Redesigning a minibinder for a Roseobacteraceae relaxase

The target, from a relaxase/mobilization nuclease-like protein: MILNGNQRGGGLKLATHLMNIHDNDHVEVHELRGFTAETLHGAFREADAISKGTKCQQYLFSLSINPPETERVSTADILNAVERTEKKLGLDDQARAIVFHEKNGRRHAHVVWSRIDVIDMKAINLPFYHTRLKEVSKDLFLEHGWRLPDGYRDRRNRDPRIFSLAEWQQAKRQSPLKPQHCLSGSWKPPIRQYSKPMKPRSGN

The starting design, a 75-residue minibinder: MSKKEIEKIMKEMEELAEDIEDKNKNKKITEFELLKEILKAMKKIAKKYPVPKELFKKLLRQIFFEMHEYRRKRR

In silico complex, binder last:
Amino acid sequence: MILNGNQRGGGLKLATHLMNIHDNDHVEVHELRGFTAETLHGAFREADAISKGTKCQQYLFSLSINPPETERVSTADILNAVERTEKKLGLDDQARAIVFHEKNGRRHAHVVWSRIDVIDMKAINLPFYHTRLKEVSKDLFLEHGWRLPDGYRDRRNRDPRIFSLAEWQQAKRQSPLKPQHCLSGSWKPPIRQYSKPMKPRSGN
Amino acid sequence: MSKKEIEKIMKEMEELAEDIEDKNKNKKITEFELLKEILKAMKKIAKKYPVPKELFKKLLRQIFFEMHEYRRKRR
Repeated sequence: MILNGNQRGGGLKLATHLMNIHDNDHVEVHELRGFTAETLHGAFREADAISKGTKCQQYLFSLSINPPETERVSTADILNAVERTEKKLGLDDQARAIVFHEKNGRRHAHVVWSRIDVIDMKAINLPFYHTRLKEVSKDLFLEHGWRLPDGYRDRRNRDPRIFSLAEWQQAKRQSPLKPQHCLSGSWKPPIRQYSKPMKPRSGN
Repeated sequence: MSKKEIEKIMKEMEELAEDIEDKNKNKKITEFELLKEILKAMKKIAKKYPVPKELFKKLLRQIFFEMHEYRRKRR
């Protein structure tokens, strides 16, 4: 699934946008976790109010989850993507809203988290979230057996000797690669066959 | 934790937040500073009662929102 995210404020404007997009056939508020309000506007008014206890202006993280145009996914598949993403970003303890949009029989999701940790009354930093979202998106494509988009291919597969400066700086700041014992047990669903699936090469 | 215990804790949190606001209503205090004082007081309540972390976060969010709405309406 394609994952696009950004930090933002203006929660009431965002709620209005998510509820009243002219191009959608159907809009559903699926979940308001950790909010006391029963509406999307009320939930984001709560998030705005809480942000006043901080200096944070961009108190929300907004994510869109778009399945590939050629694929149909279940609600459970989309909710799995939400869970994977929030754990990856460290937002799994935060209040969240999930909104489904449907157009032309295709469903996608918008997910919004509060970035304010109310225990410490400070904003949660999201370092390198573009790269972290892309990693989750790649994993989801492979787990579903979908062909990776060309913009998602590792530059090492095309020219393994080329890294961007940002990728080098990110690797230096993190501990040496994710601990092997943390990654090796990723749960994978059965691979669905297209005519010829992309197999990982055995590591030689 | 029972529903009655939760309601008791929430009522104590609300009363404490109201007391803090009342003590500060005639001062030049920012909402940032007020919510920080309320948070400090709420953490003391969390030490007195074995409140699960997820429940405490929910109660805090409710208190902060209610305080914000109260101040907005009374200004």

The binder's second and third helices lie against a target helix and its following loop (R45 to T54), a largely hydrophobic target loop (V118 to M121), and nearby target loops carrying T36 and D93. All structures and outcomes here are computed, and none has been measured. Each variant is compared with the working design, the best so far. Residues belong to the binder unless marked as the target's.

1. Problem: What do L39V in helix 2 and E54D in helix 3 do together? Solution: Computed binding holds about level, and neither change is kept. V39 touches target M121 as leucine does, so a smaller hydrophobic residue seems tolerable. D54 no longer sits near the like charge of target D93, but the pair brings no net benefit.

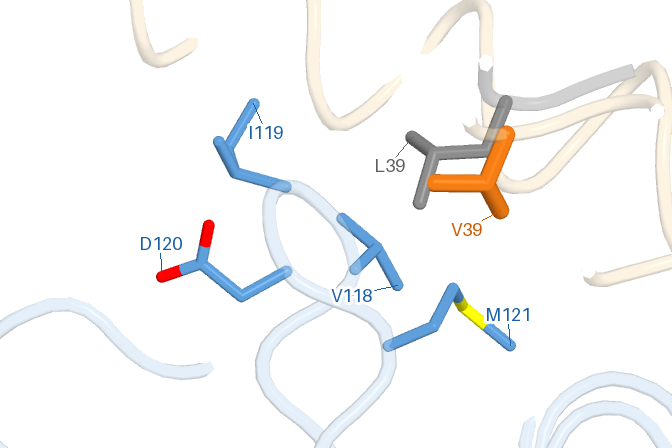
L39V beside target V118 to M121, with the old side chain gray, the new one orange and target residues blue. Only one of the repeated predictions is pictured each time, with dashes for its possible hydrogen bonds; a bond that most other predictions lack is treated as absent in the text.

2. Problem: How does K43F, in helix 2, fare? Solution: It underperforms in silico and is dropped. K43 rests against target I119 and hydrogen-bonds to its backbone. A phenylalanine side chain cannot supply that bond, a plausible cause, although the variant cannot be placed reliably on the target.

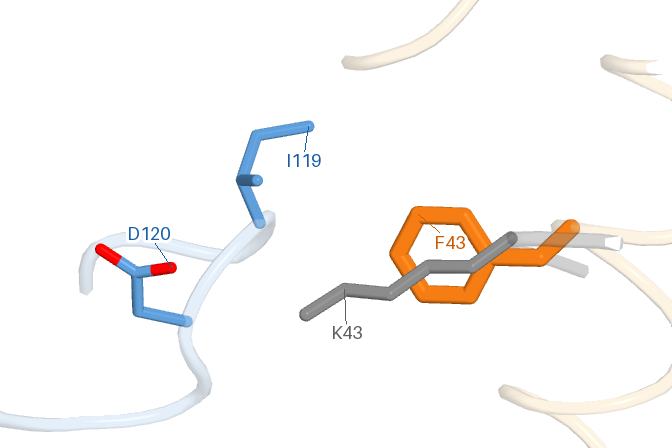
K43F near target I119 and D120.

3. Problem: What follows from L60N and F65G in helix 3? Solution: Computed binding goes down sharply, and both are discarded. L60 lies against target V118, and F65 covers target R45 and E46. The variant has no dependable placement. Lost hydrophobic surface and glycine's tendency to loosen helices could both contribute.

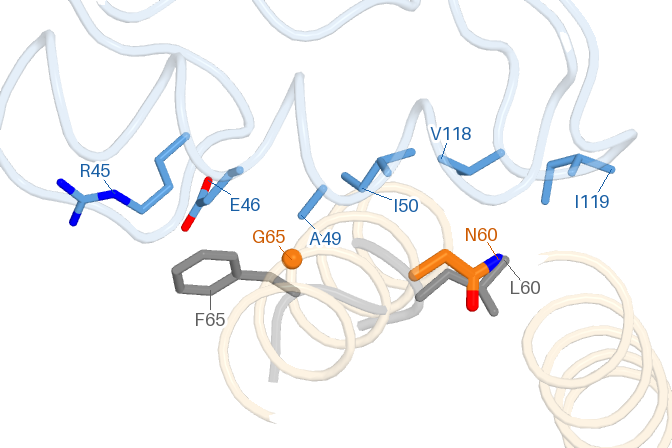
L60N and F65G overlaid on the earlier pose, with target R45, E46 and V118.

4. Problem: What about K43A? Solution: This change is expected to reduce affinity and is set aside. Again the binder's position is uncertain. Since both a large and a small nonpolar residue fall short, lysine's hydrogen bond to target I119 probably matters more than bulk.

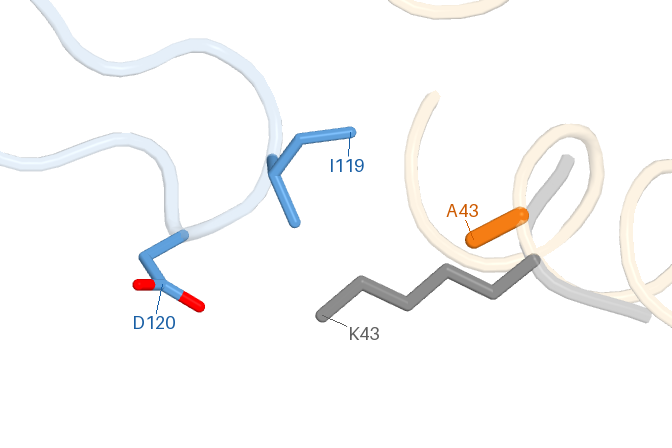
K43A overlaid on the earlier pose, with target I119 and D120.

5. Problem: What happens with E54R and R61Q? Solution: The pair is predicted to destabilize the complex greatly and is not kept. E54 sits near target D93, where a positive charge might seem welcome, while R61 leans on target I50 and A95. Losing arginine's reach at 61 may be costly, but the changes are not separated and no trustworthy pose emerges.

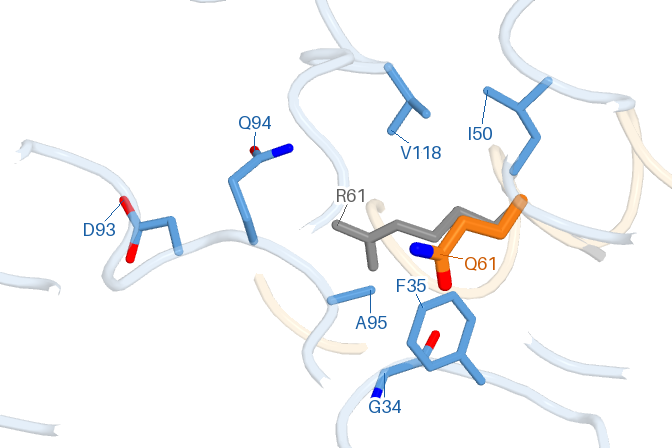
R61Q overlaid on the earlier pose, with target F35, I50, D93 and A95.

6. Problem: What does F32E do in helix 2? Solution: Computed binding goes up markedly, and this becomes the working design. Like phenylalanine, E32 lies against target G53 and T54, but it adds a salt bridge to target K55 and a backbone-to-backbone hydrogen bond with target K52. An acid appears to suit this lysine-flanked loop. Elsewhere, K58 gains contact with target G34, while the losses include K36's hydrogen bond to target M121.

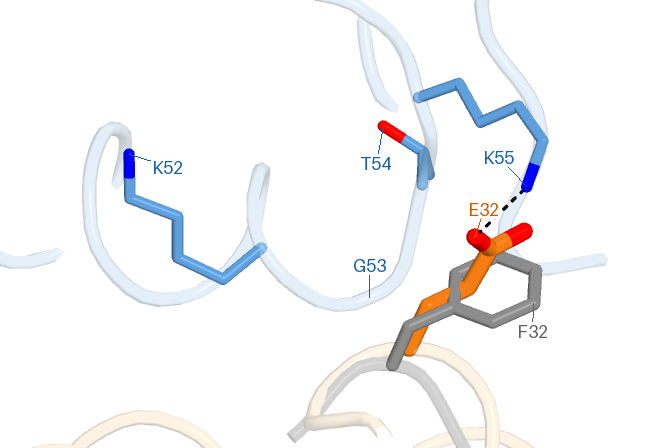
F32E beside target K52, G53, T54 and K55.

7. Problem: With E32 in place, how do K57V and F65Y fare? Solution: The variant underperforms in silico and is left behind. V57 still touches target V118 and I119 but lacks lysine's hydrogen bond to the backbone of target D93. Y65 stays against target R45 and E46 but gives up the working design's contact with target A49. Either loss could matter.

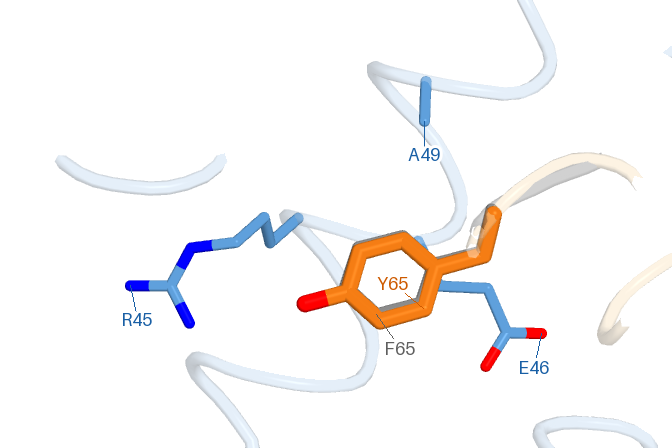
F65Y with target R45, E46 and A49, the old binder overlaid on the new pose.

8. Problem: What is the effect of K36R with K57M? Solution: Computed binding goes down, so both lysines stay. K36 rests on target M121, which R36 only grazes. M57 retains contact with target V118 and I119 but loses the hydrogen bond to target D93. K53 and R61 now engage that aspartate, apparently without compensating, and E32 loses its backbone bond to target K52.

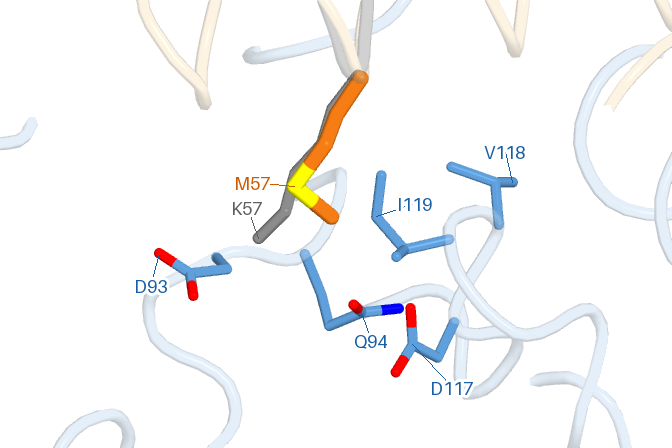
K57M with target D93, V118 and I119, the old binder overlaid on the new pose.

9. Problem: How does the interface respond to L39Y? Solution: The change is expected to reduce affinity substantially and is rejected. In the working design, L39 merely brushes target V118 to M121. Tyrosine presses against this loop and hydrogen-bonds to the backbone of target I119, but the binder shifts, and K43 and E32 lose their hydrogen bonds to the target backbone. The ring may be too bulky for the earlier arrangement.

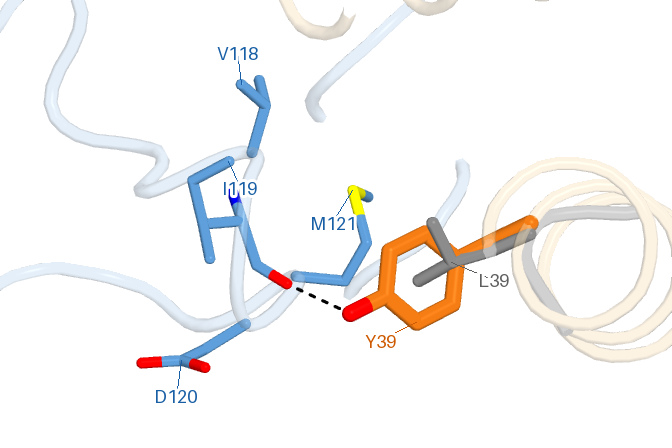
L39Y with target V118 to M121, the old binder overlaid on the new pose.

10. Problem: What comes of E69D and R74Q, late in helix 3? Solution: Computed binding goes down steeply, and neither is retained. E69 forms a salt bridge with target R45, whereas D69 has no lasting contact, and the binder moves. Neither residue at 74 steadily touches the target, so aspartate's shorter reach is the likelier, though unproven, cause.

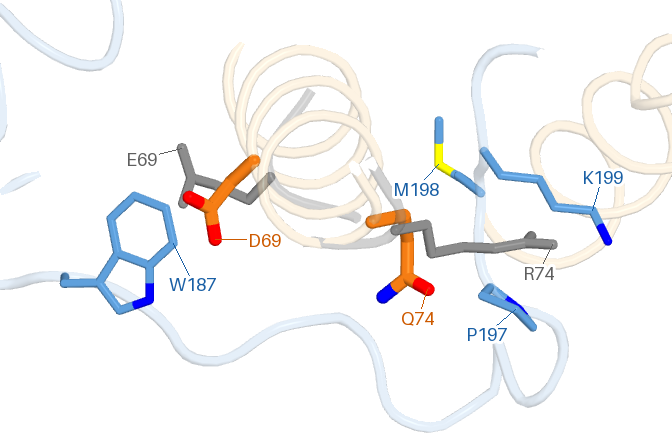
E69D and R74Q with target W187 and P197 to K199, the old binder overlaid on the new pose.

11. Problem: What does F65I do? Solution: It is predicted to destabilize the complex severely, so F65 stays. Isoleucine touches target E46 and I50, abandoning target R45 and A49, while F64 loses its own contact with target I50. A compact, branched side chain seems a poor substitute for a flat ring along this helix.

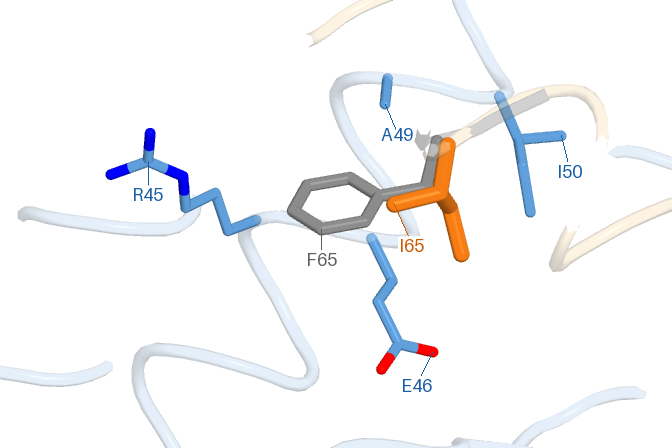
F65I beside target R45, E46, A49 and I50.

12. Problem: What about E7D, in helix 1? Solution: Computed binding is essentially unchanged, and the working design stands. The pose shifts, but neither acid makes a persistent target contact, which fits a position outside the interface.

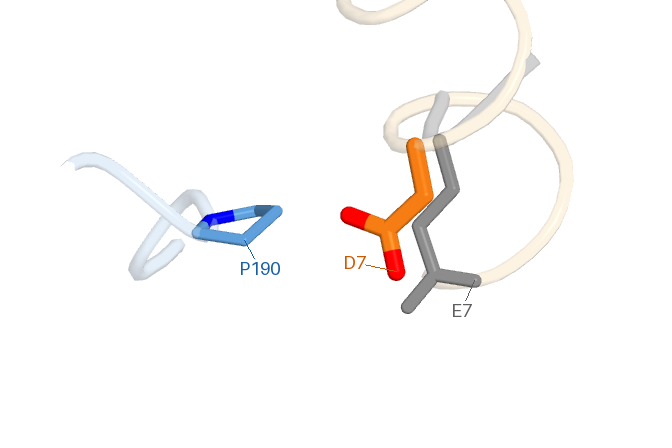
E7D with target P190, the old binder overlaid on the new pose.

13. Problem: How do K53R and L59F in helix 3 fare? Solution: The variant outperforms the working design in silico and replaces it. K53 has no steady target contact, R53 only skims target I119, and neither residue at 59 engages the target. The binder shifts and L60 gains contact with target I119, which may help, but the changed residues' own contacts do not explain the gain.

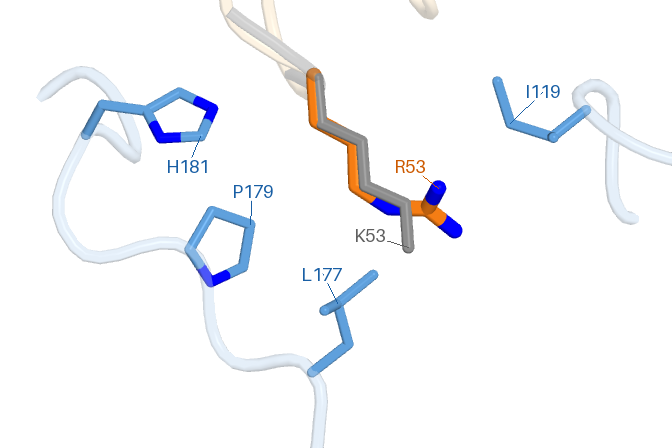
K53R with target I119, L177, P179 and H181, the old binder overlaid on the new pose.

14. Problem: What happens on adding L39H and K58E? Solution: Together they are expected to reduce affinity, and both are dropped. L39 now rests on target I119 and D120. Histidine hydrogen-bonds to the backbone of target V118 and I119, but the binder shifts and K43 loses its hold on that loop, echoing L39Y. E58 also forfeits lysine's contacts with target G34 and T36, so the cause may be shared.

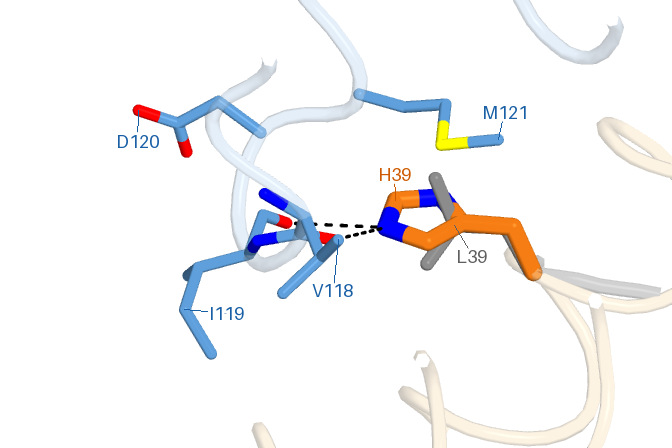
L39H with target V118 to M121, the old binder overlaid on the new pose.

15. Problem: What does K57M do alone? Solution: Computed binding goes down heavily, and K57 remains. Methionine lies against target D93, V118 and I119 but cannot donate lysine's hydrogen bond to the backbone of target D93. R53 and R61 engage that aspartate, yet the binder shifts and K58, L60 and F64 lose contacts. Lysine's bond may help hold helix 3 in position, consistent with the earlier variants at 57.

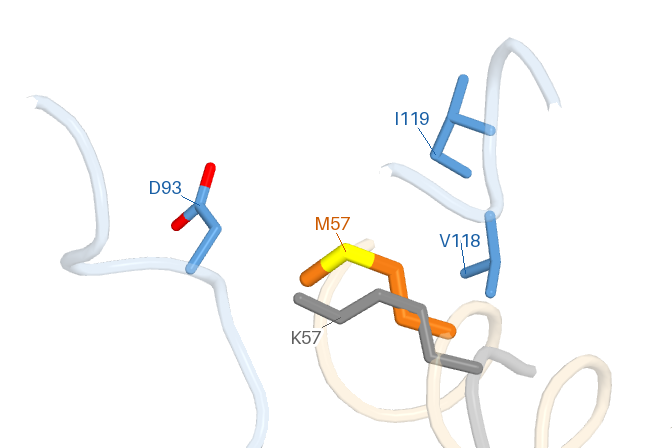
K57M beside target D93, V118 and I119.

The best design carries F32E, K53R and L59F, far outperforms the start in silico, and has a confidently predicted interface: MSKKEIEKIMKEMEELAEDIEDKNKNKKITEEELLKEILKAMKKIAKKYPVPRELFKKFLRQIFFEMHEYRRKRR

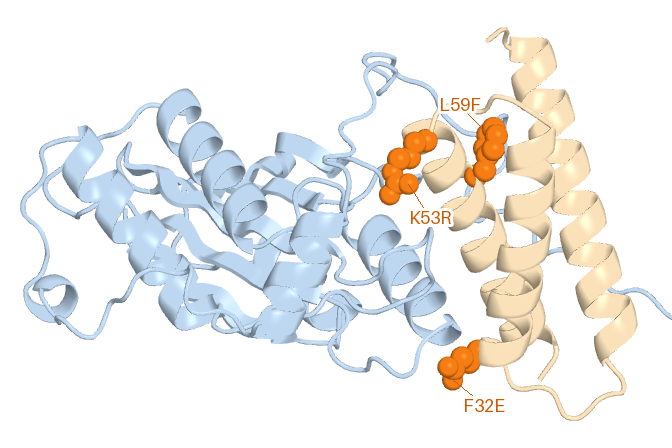
The final complex, with the target pale blue, the binder pale orange, and the side chains from F32E, K53R and L59F as orange spheres.

What does this target want from a binder? The predictions favor glutamate at 32, facing the target's K52 to K55 stretch, and lysines at 43 and 57 that reach the backbone of target I119 and D93, respectively. Along the target helix, they favor phenylalanine at 65. Paired changes give less certain support to leucine at 60 against target V118 and I119, arginine at 61 bridging to target E46, glutamate at 69 bridging to target R45, and R53 together with F59.

Position 39 appears to suit a modest aliphatic side chain, since variants with rings there gain hydrogen bonds while K43 loses its own. The predictions also argue against nonpolar replacements at 43 or 57, against removing the ring at 65 and, more tentatively, against shortening the acid at 69.